Biochemist: Which surface does our nanobody cover on its target, a DUF4325 domain-containing protein from Eubacteriales?

The target is: MSKIIDVAEVIGSPSALTQEQGEKIYSIITDSMSREEGVTLDFENVESMISPFLNTAIGQLYGSFSPEIISSYLHVENFPDAKQSTLKIVIDNAKKYYSNKERYTTTVKDVIG

The starting binder is: EVQLVESGGGLVQPGGSLTLSCAASGFTGTFNVMAWYRQAPGKKRELVAGVSSAGIPNYMDSVKGRFTISRDNAKNSVYLQMNSLRAEDTAVYYCAASADDLGVSKYWGQGTLVTVSS

Predicted starting complex, target first:
Amino acid sequence: MSKIIDVAEVIGSPSALTQEQGEKIYSIITDSMSREEGVTLDFENVESMISPFLNTAIGQLYGSFSPEIISSYLHVENFPDAKQSTLKIVIDNAKKYYSNKERYTTTVKDVIG
Amino acid sequence: EVQLVESGGGLVQPGGSLTLSCAASGFTGTFNVMAWYRQAPGKKRELVAGVSSAGIPNYMDSVKGRFTISRDNAKNSVYLQMNSLRAEDTAVYYCAASADDLGVSKYWGQGTLVTVSS
């Protein structure tokens, strides 16, 4: 099943600015993907968005799912042309960060914890 | 220049089968996502099925069990086997491909008409 999600409706705003808004979208995606169900994010009614939202909603997925799984189950529609390069940067940075995370996780846990 | 060319559309009776094909040219590498969309008269274009470069498919609910998407990465081609066709499957079917993970920036084919009618 491919569920279509109106992003602006879910976050209650045409402005996708915050981590909290991003978490709402992230939760919908992860719930669907954990059930092996497709999800399509519809950005038609989103008028502005910034990196904190995109990192939380989408970038964070690369910490839990492989790029191949994400590409299979998550699709984006009507994404604003002006923000496509921002999303590409978010995804590229997330891939780099999470691909190296296992090498740093023990060290970070030792220092923090 | 990247071009996607669909083929295989036509008129078919309910319960019948069709195979749609789409070949991409002018792209170096492997698309992360290839997909089929459809647009029925008076409706918005909708995703029918997608397939990642690893060959993992995803389907809209109404076509699960009836349609099968596949791809050939070496040929940059994607296919849609449509079985048990119904009148509501009547639409223009579009091939789409994207080099990004989520299909944000897509190349589109011209569309091929599928008509399911007695």

Structural biologist: Mainly the strand from Tyr73 to Glu77 and nearby helical residues, including Ser71, Ser72 and Ile91, numbering each chain sequentially. All structures and outcomes here are computed predictions, untested by experiment. Each variant builds on the best design so far, and only improvements carry forward.

Biochemist: Binder Asn58 rests against target Tyr73, Asp101 bonds to Tyr62, Ser71 and Lys95, and Ser105 grazes Gln84. Could N58Y/D101F/S105T weaken the interaction?

Structural biologist: Yes, it is predicted to weaken it greatly, leaving no reliable binding pose. Losing the salt bridge to target Lys95 may matter, but no single replacement can be blamed.

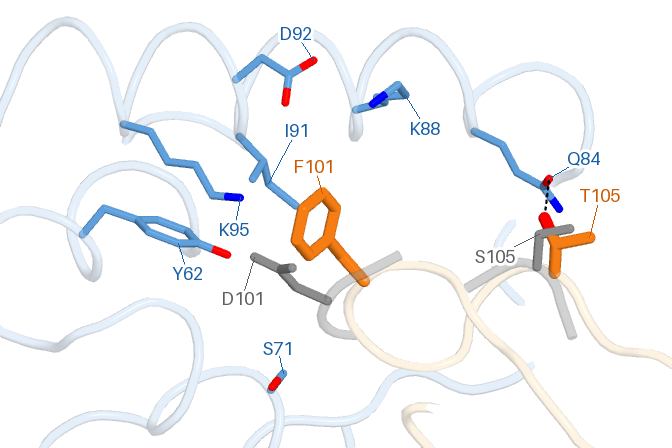
D101F and S105T, with old side chains gray and new ones orange, near target Tyr62, Gln84 and Lys95 in blue. Only one of the repeated predictions is pictured each time, with dashes for its possible hydrogen bonds; only those that persist from model to model count as bonds in the text.

Biochemist: In the binder's CDR3 loop, Leu102 nestles among target Ile58, Leu74, Val76 and Ile91. Does L102W improve or worsen binding?

Structural biologist: It worsens predicted binding. Tryptophan keeps those neighbours, adds target Ile70 and Leu87 and hydrogen-bonds to Tyr62, but binder Ala54 leaves target Glu68. The bulky ring may disturb the surrounding fit.

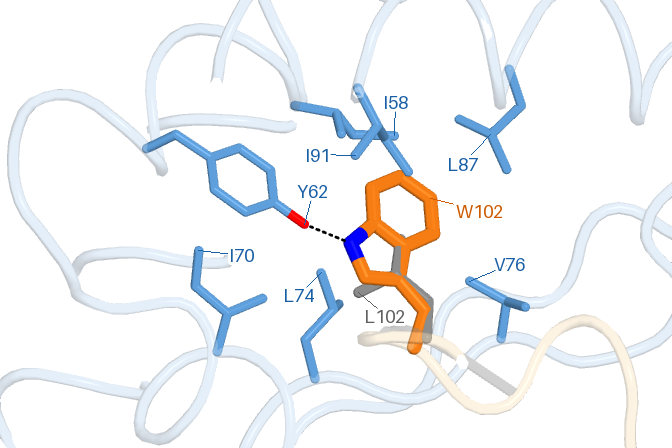
L102W among target Ile58, Tyr62, Leu74, Val76 and Ile91.

Biochemist: Ser52 in CDR2 lies against target Ser71 and hydrogen-bonds to Ser72. Does the S52E variant hold on more tightly?

Structural biologist: Seemingly not; its predicted grip loosens sharply, and no dependable pose emerges. A long, charged side chain probably fits poorly so close to the helix.

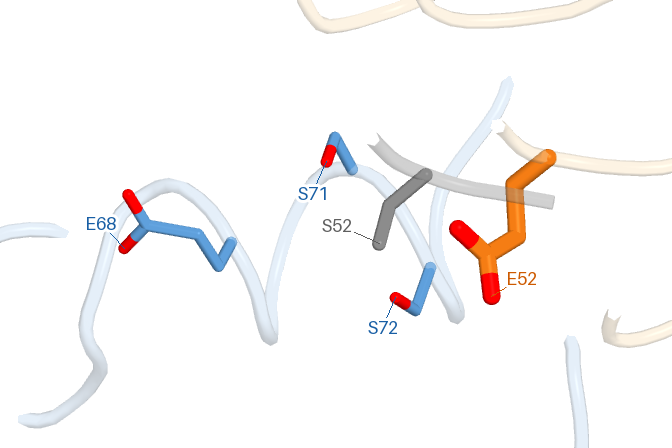
S52E beside target Glu68, Ser71 and Ser72.

Biochemist: Could S52D, a shorter acid against those same target serines, weaken the interaction?

Structural biologist: Yes, a severe loss is predicted, again without a trustworthy pose. Shortening the acid offers no rescue, so crowding or repulsion from target Glu68 may be involved.

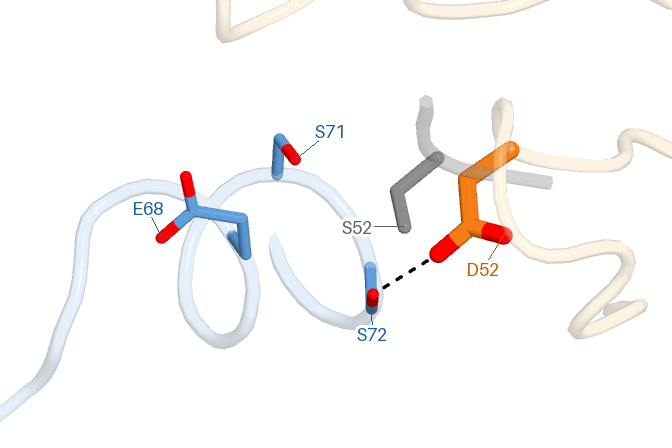
S52D beside target Glu68, Ser71 and Ser72.

Biochemist: Ile56 in CDR2 meets target Ser72 through packing and a backbone hydrogen bond. Is I56S better or worse for binding?

Structural biologist: Worse, in the prediction. Serine bonds to target Glu68 instead, and binder Asp101 loses its backbone bond to Ser71. The new polar contact apparently cannot replace the lost support.

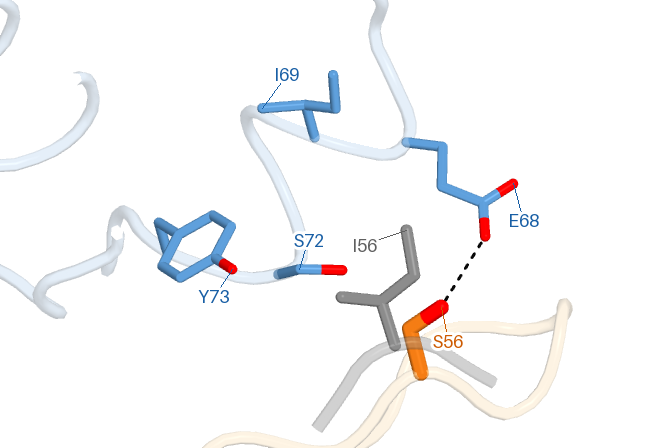
I56S near target Glu68, Ser72 and Tyr73.

Biochemist: Val33 in CDR1 touches target Ser71. Does V33Q give a tighter hold?

Structural biologist: Seemingly yes; predicted binding improves, making this the best design so far. Glutamine hydrogen-bonds to the target backbone at Ser71 and Leu74, and both bonds to and rests against His75. Binder Asn32 also gains a backbone bond to Ser71. Glutamine's reach and amide probably satisfy polar groups that valine cannot.

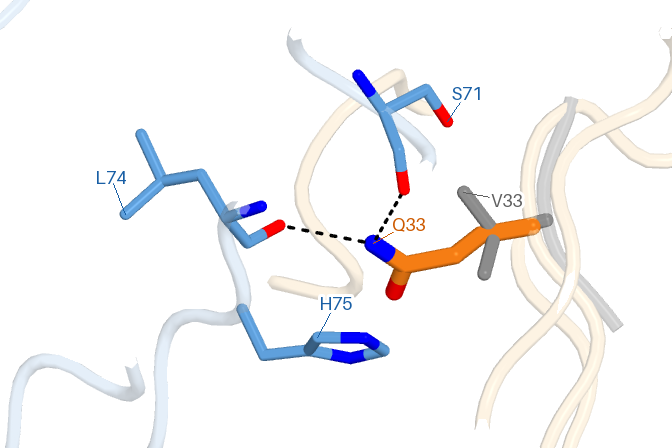
V33Q with target Ser71, Leu74 and His75.

Biochemist: Binder Ser52 still contacts target Ser71 and Ser72. Could S52N weaken the interaction?

Structural biologist: Yes, the predicted loss is large. Asparagine bonds to both serines, but binder Asn32 and Asp101 lose their bonds to target Ser71, and Gln33 its bond to Leu74. In this pose, even a modest, uncharged enlargement may displace neighbouring loops.

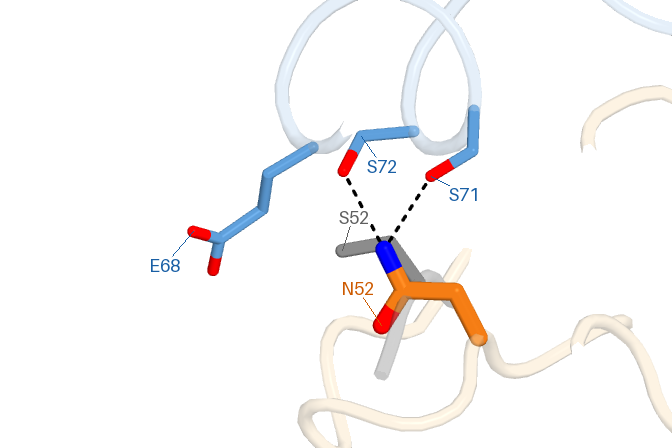
S52N beside target Glu68, Ser71 and Ser72.

Biochemist: Binder Asn32 bonds to target Ser71, Gln33 to Ser71, Leu74 and His75, and Ile56 touches Ser72 and Tyr73. Does N32H/Q33S/I56S help or hurt?

Structural biologist: It is expected to hurt badly. His32 and Ser56 only brush the target, and Ser33 has no lasting contact. The serines probably lack reach, though the individual effects cannot be separated.

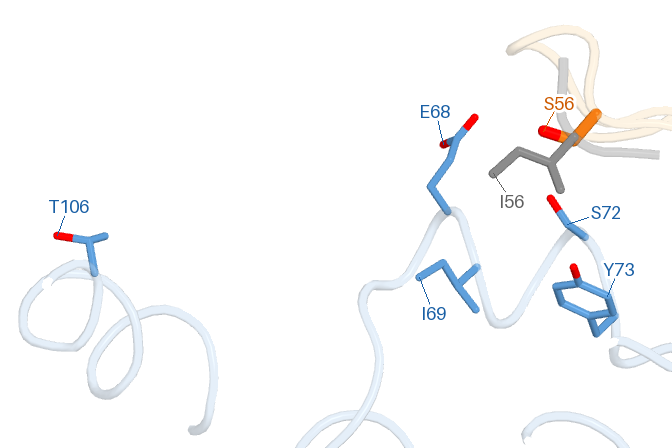
I56S near target Glu68, Ser72 and Tyr73.

Biochemist: Beside binder Ile56, on target Ser72 and Tyr73, Pro57 skims Tyr73, while Val104 meets Val76, Phe79 and Gln84. Does I56M/P57V/V104Y grip more tightly?

Structural biologist: Seemingly not; the modelled grip loosens. Tyr104 reaches target Leu87 and Lys88 but leaves Val76, Met56 keeps the packing without the backbone bond, and Val57 makes no stable contact. Binder Asn32, Gln33 and Leu47 also lose contacts, perhaps outweighing the gains.

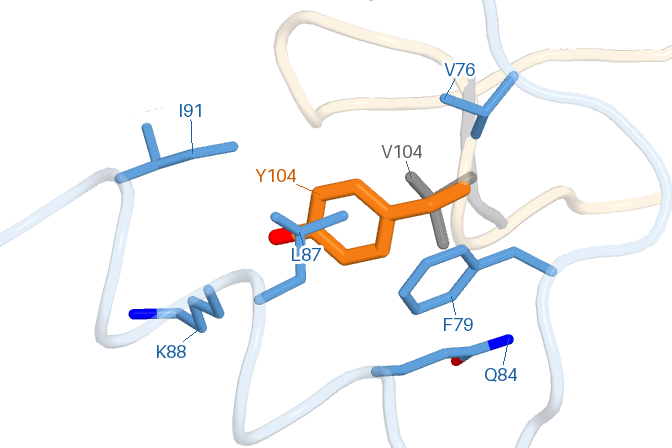
V104Y near target Val76, Phe79, Gln84, Leu87 and Lys88.

Biochemist: Binder Ser52 meets the target serines, Asn58 contacts Ser72 and Tyr73, and Leu102 occupies the hydrophobic patch around Leu74. Could S52Q/N58H/L102H weaken binding?

Structural biologist: Yes, drastically in the prediction, which cannot place the binder reliably. Crowding at position 52 and a polar ring in a greasy patch are both plausible causes.

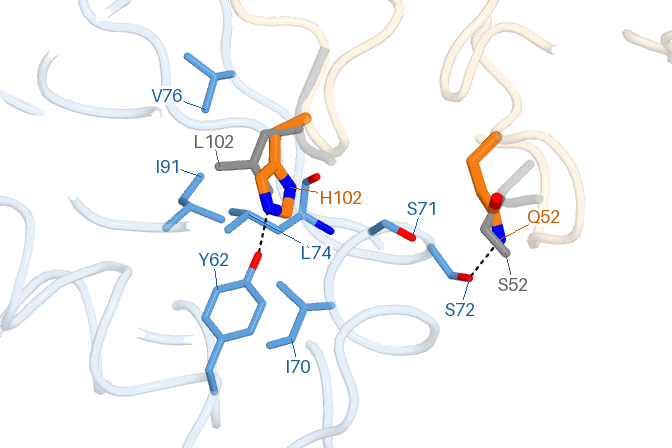
L102H and S52Q with target Ser71, Ser72, Leu74, Val76 and Ile91.

Biochemist: Binder Asn32, Ser52 and Asn58 together cover target Ser71 through Tyr73. Can you tell me whether N32H/S52Q/N58S improves or worsens binding?

Structural biologist: It worsens predicted binding greatly. Gln52 touches the serines without hydrogen bonding, His32 only grazes target Ser71, and Ser58 only grazes His75. The thinner polar network probably contributes.

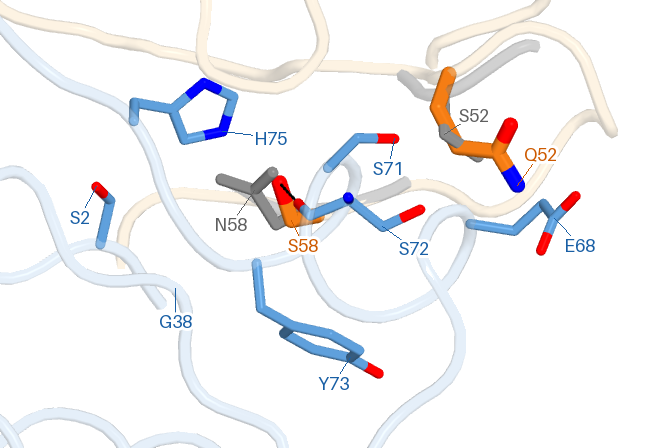
S52Q and N58S near target Ser71, Ser72, Tyr73 and His75.

Biochemist: Ser105 in CDR3 has only a glancing contact with target Gln84. Does the S105L variant hold on more tightly?

Structural biologist: Seemingly not; its predicted hold weakens. The binder shifts, with Leu105 against target His75 and pairing backbones with Val76. Framework Tyr37 trades its bond to target Glu77 for contacts with Ile4 and Thr40. Binder Asn32 loses its bond and Gln33 its packing, so the move may cost more than it returns.

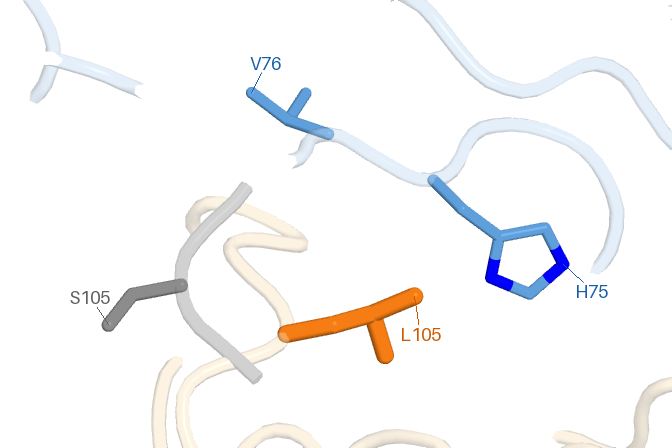
S105L near target His75 and Val76, with the old binder laid onto the new pose.

Biochemist: Binder Gln33 bonds to target Ser71, Leu74 and His75, Val104 touches Val76, Phe79 and Gln84, and Lys106 bonds to Val76's backbone. Could Q33V/V104G/K106R weaken the interaction?

Structural biologist: Yes, a steep loss is expected, with no credible pose. This undoes the helpful glutamine, while glycine removes packing surface and may loosen CDR3. Arginine's share is unknown.

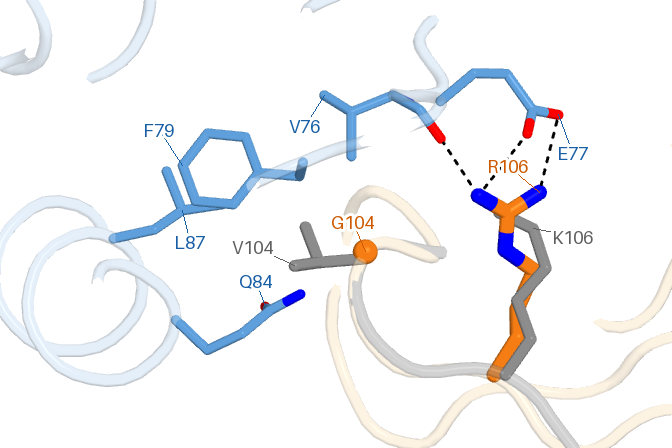
V104G and K106R near target Val76, Glu77, Phe79 and Gln84.

Biochemist: Binder Thr30 has no regular partner, Ser52 meets target Ser71 and Ser72, and Ser105 skims Gln84. Does T30V/S52N/S105L improve or worsen binding?

Structural biologist: It improves predicted binding and becomes the best design so far. The pose shifts, again placing Leu105 at target His75 and Val76, and Tyr37 at Ile4 and Thr40. Asn52 now bonds to target Ser71 and the backbone of Glu68. S52N and S105L each hurt alone, so the shift may make room for asparagine. Val30 has no persistent partner, so contacts cannot explain any part it plays.

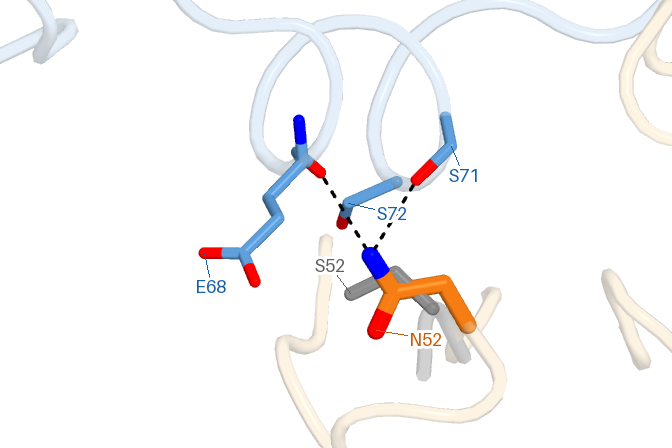
S52N with target Glu68, Ser71 and Ser72.

Biochemist: Binder Asn52 and Leu105 have those new partners, and Leu102 now lies on target Leu87, Lys88 and Ile91. Does N52S/L102G/L105S hold on more tightly?

Structural biologist: Seemingly not; the computed grip is far weaker. The pose moves again, returning Ser52 to the target serines and Tyr37 to Glu77, with Ser105 brushing Gln84. Gly102 pairs backbones with target Val76 but has no side chain to bury, a likely contributor.

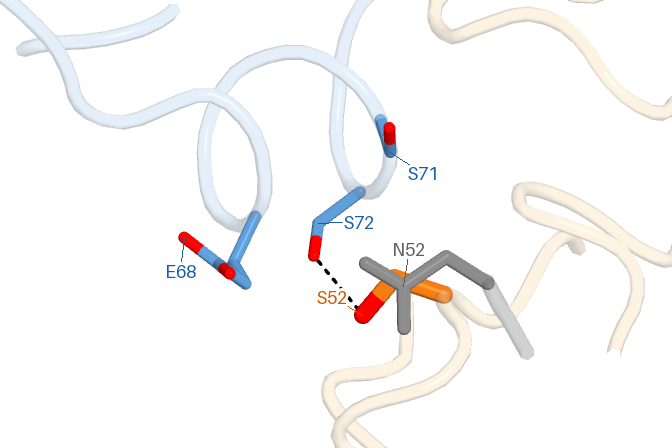
N52S with target Glu68, Ser71 and Ser72.

Biochemist: Binder Asn52 bonds to target Glu68 and Ser71, Asn58 to Ser72 and His75, and Leu105 to Val76. Could N52A/N58T/L105F weaken the interaction?

Structural biologist: Yes, the prediction is much poorer, and the placement is uncertain. Removing the amides probably breaks hydrogen bonds, and phenylalanine may crowd the strand.

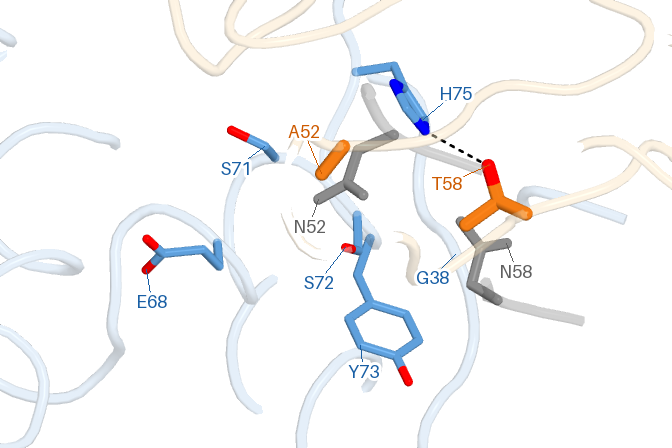
N58T and N52A near target Glu68, Ser71, Ser72 and His75.

Biochemist: Binder Gln33 and Leu105 both engage the target strand around His75, and Pro57 brushes Ser72 and Tyr73. Is Q33S/P57L/L105Y better or worse?

Structural biologist: Much worse for predicted binding, with no convincing pose. Losing glutamine's bonds is a plausible cause, although the other replacements may contribute.

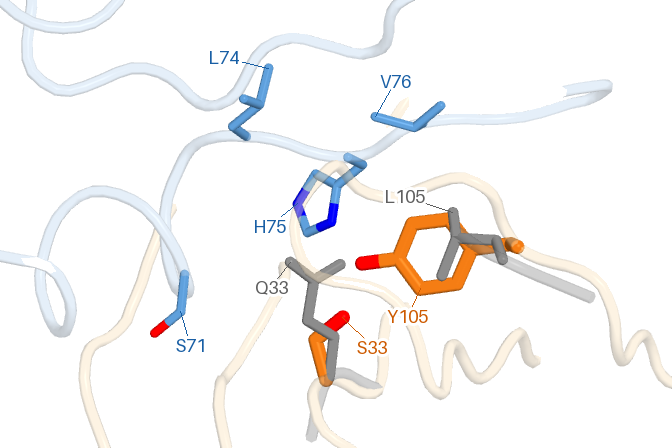
L105Y and Q33S near target Ser71, Leu74, His75 and Val76, with the variant laid onto the earlier pose.

Biochemist: Gly103 in CDR3 pairs its backbone with that of target Val76. Does the G103F variant hold on more tightly?

Structural biologist: Seemingly yes; predicted binding improves, and the replacement is kept. Phenylalanine preserves that bond while contacting target Ile70, Ser71, Leu74, His75, Val76 and Ile91, and binder Gln33 regains its packing against His75. The ring probably fills the hydrophobic space that Leu102 occupies in the starting pose.

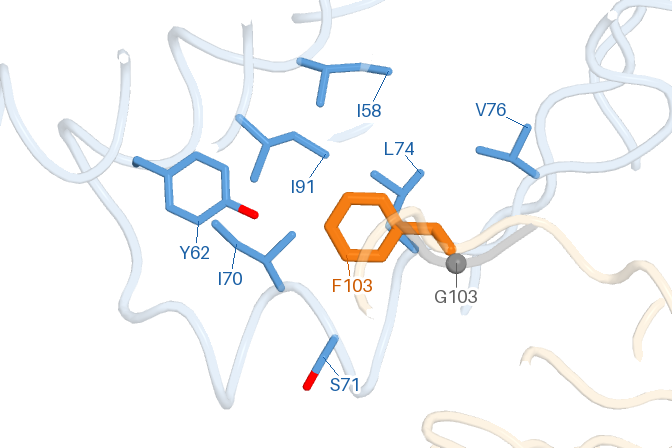
G103F among target Ile70, Ser71, Leu74, Val76 and Ile91.

Biochemist: Which design is best overall?

Structural biologist: The one carrying T30V/V33Q/S52N/G103F/S105L. It is predicted to bind far better than the start, with a confidently modelled interface.

Its sequence is: EVQLVESGGGLVQPGGSLTLSCAASGFTGVFNQMAWYRQAPGKKRELVAGVNSAGIPNYMDSVKGRFTISRDNAKNSVYLQMNSLRAEDTAVYYCAASADDLFVLKYWGQGTLVTVSS

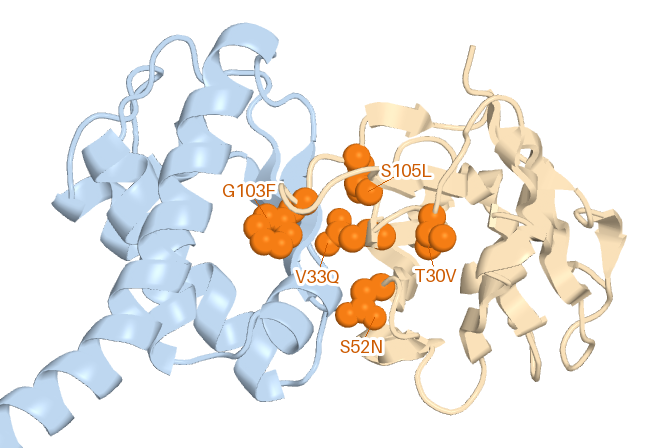
The final complex, with the target pale blue, the binder pale orange and the changed side chains as orange spheres.

Biochemist: So what does this target want from a binder?

Structural biologist: The predictions favor a CDR3 that pairs backbones with target Val76 and covers the adjacent hydrophobic surface. Binder Phe103 sits by target Leu74 and Ile91, Leu102 by Leu87, Val104 by Phe79, and Leu105 by His75.

They also favor amides along the polar stretch from target Glu68 to His75: binder Gln33, Asn58 and Asn52, the last favored only in the combination with Val30 and Leu105. Binder Ile56 supports target Ser72, Asp101 forms a salt bridge with Lys95, and framework Tyr37 meets Ile4 and Thr40, though Asn58, Asp101 and Tyr37 are never varied alone.

In the starting pose, the predictions argue against acids at binder position 52, serine at 56 and tryptophan at 102. Combinations that shorten Gln33 or strip CDR3 of hydrophobic side chains also fare poorly. Extra contacts alone are no guarantee, because a replacement's value can depend on its companions and the pose they produce.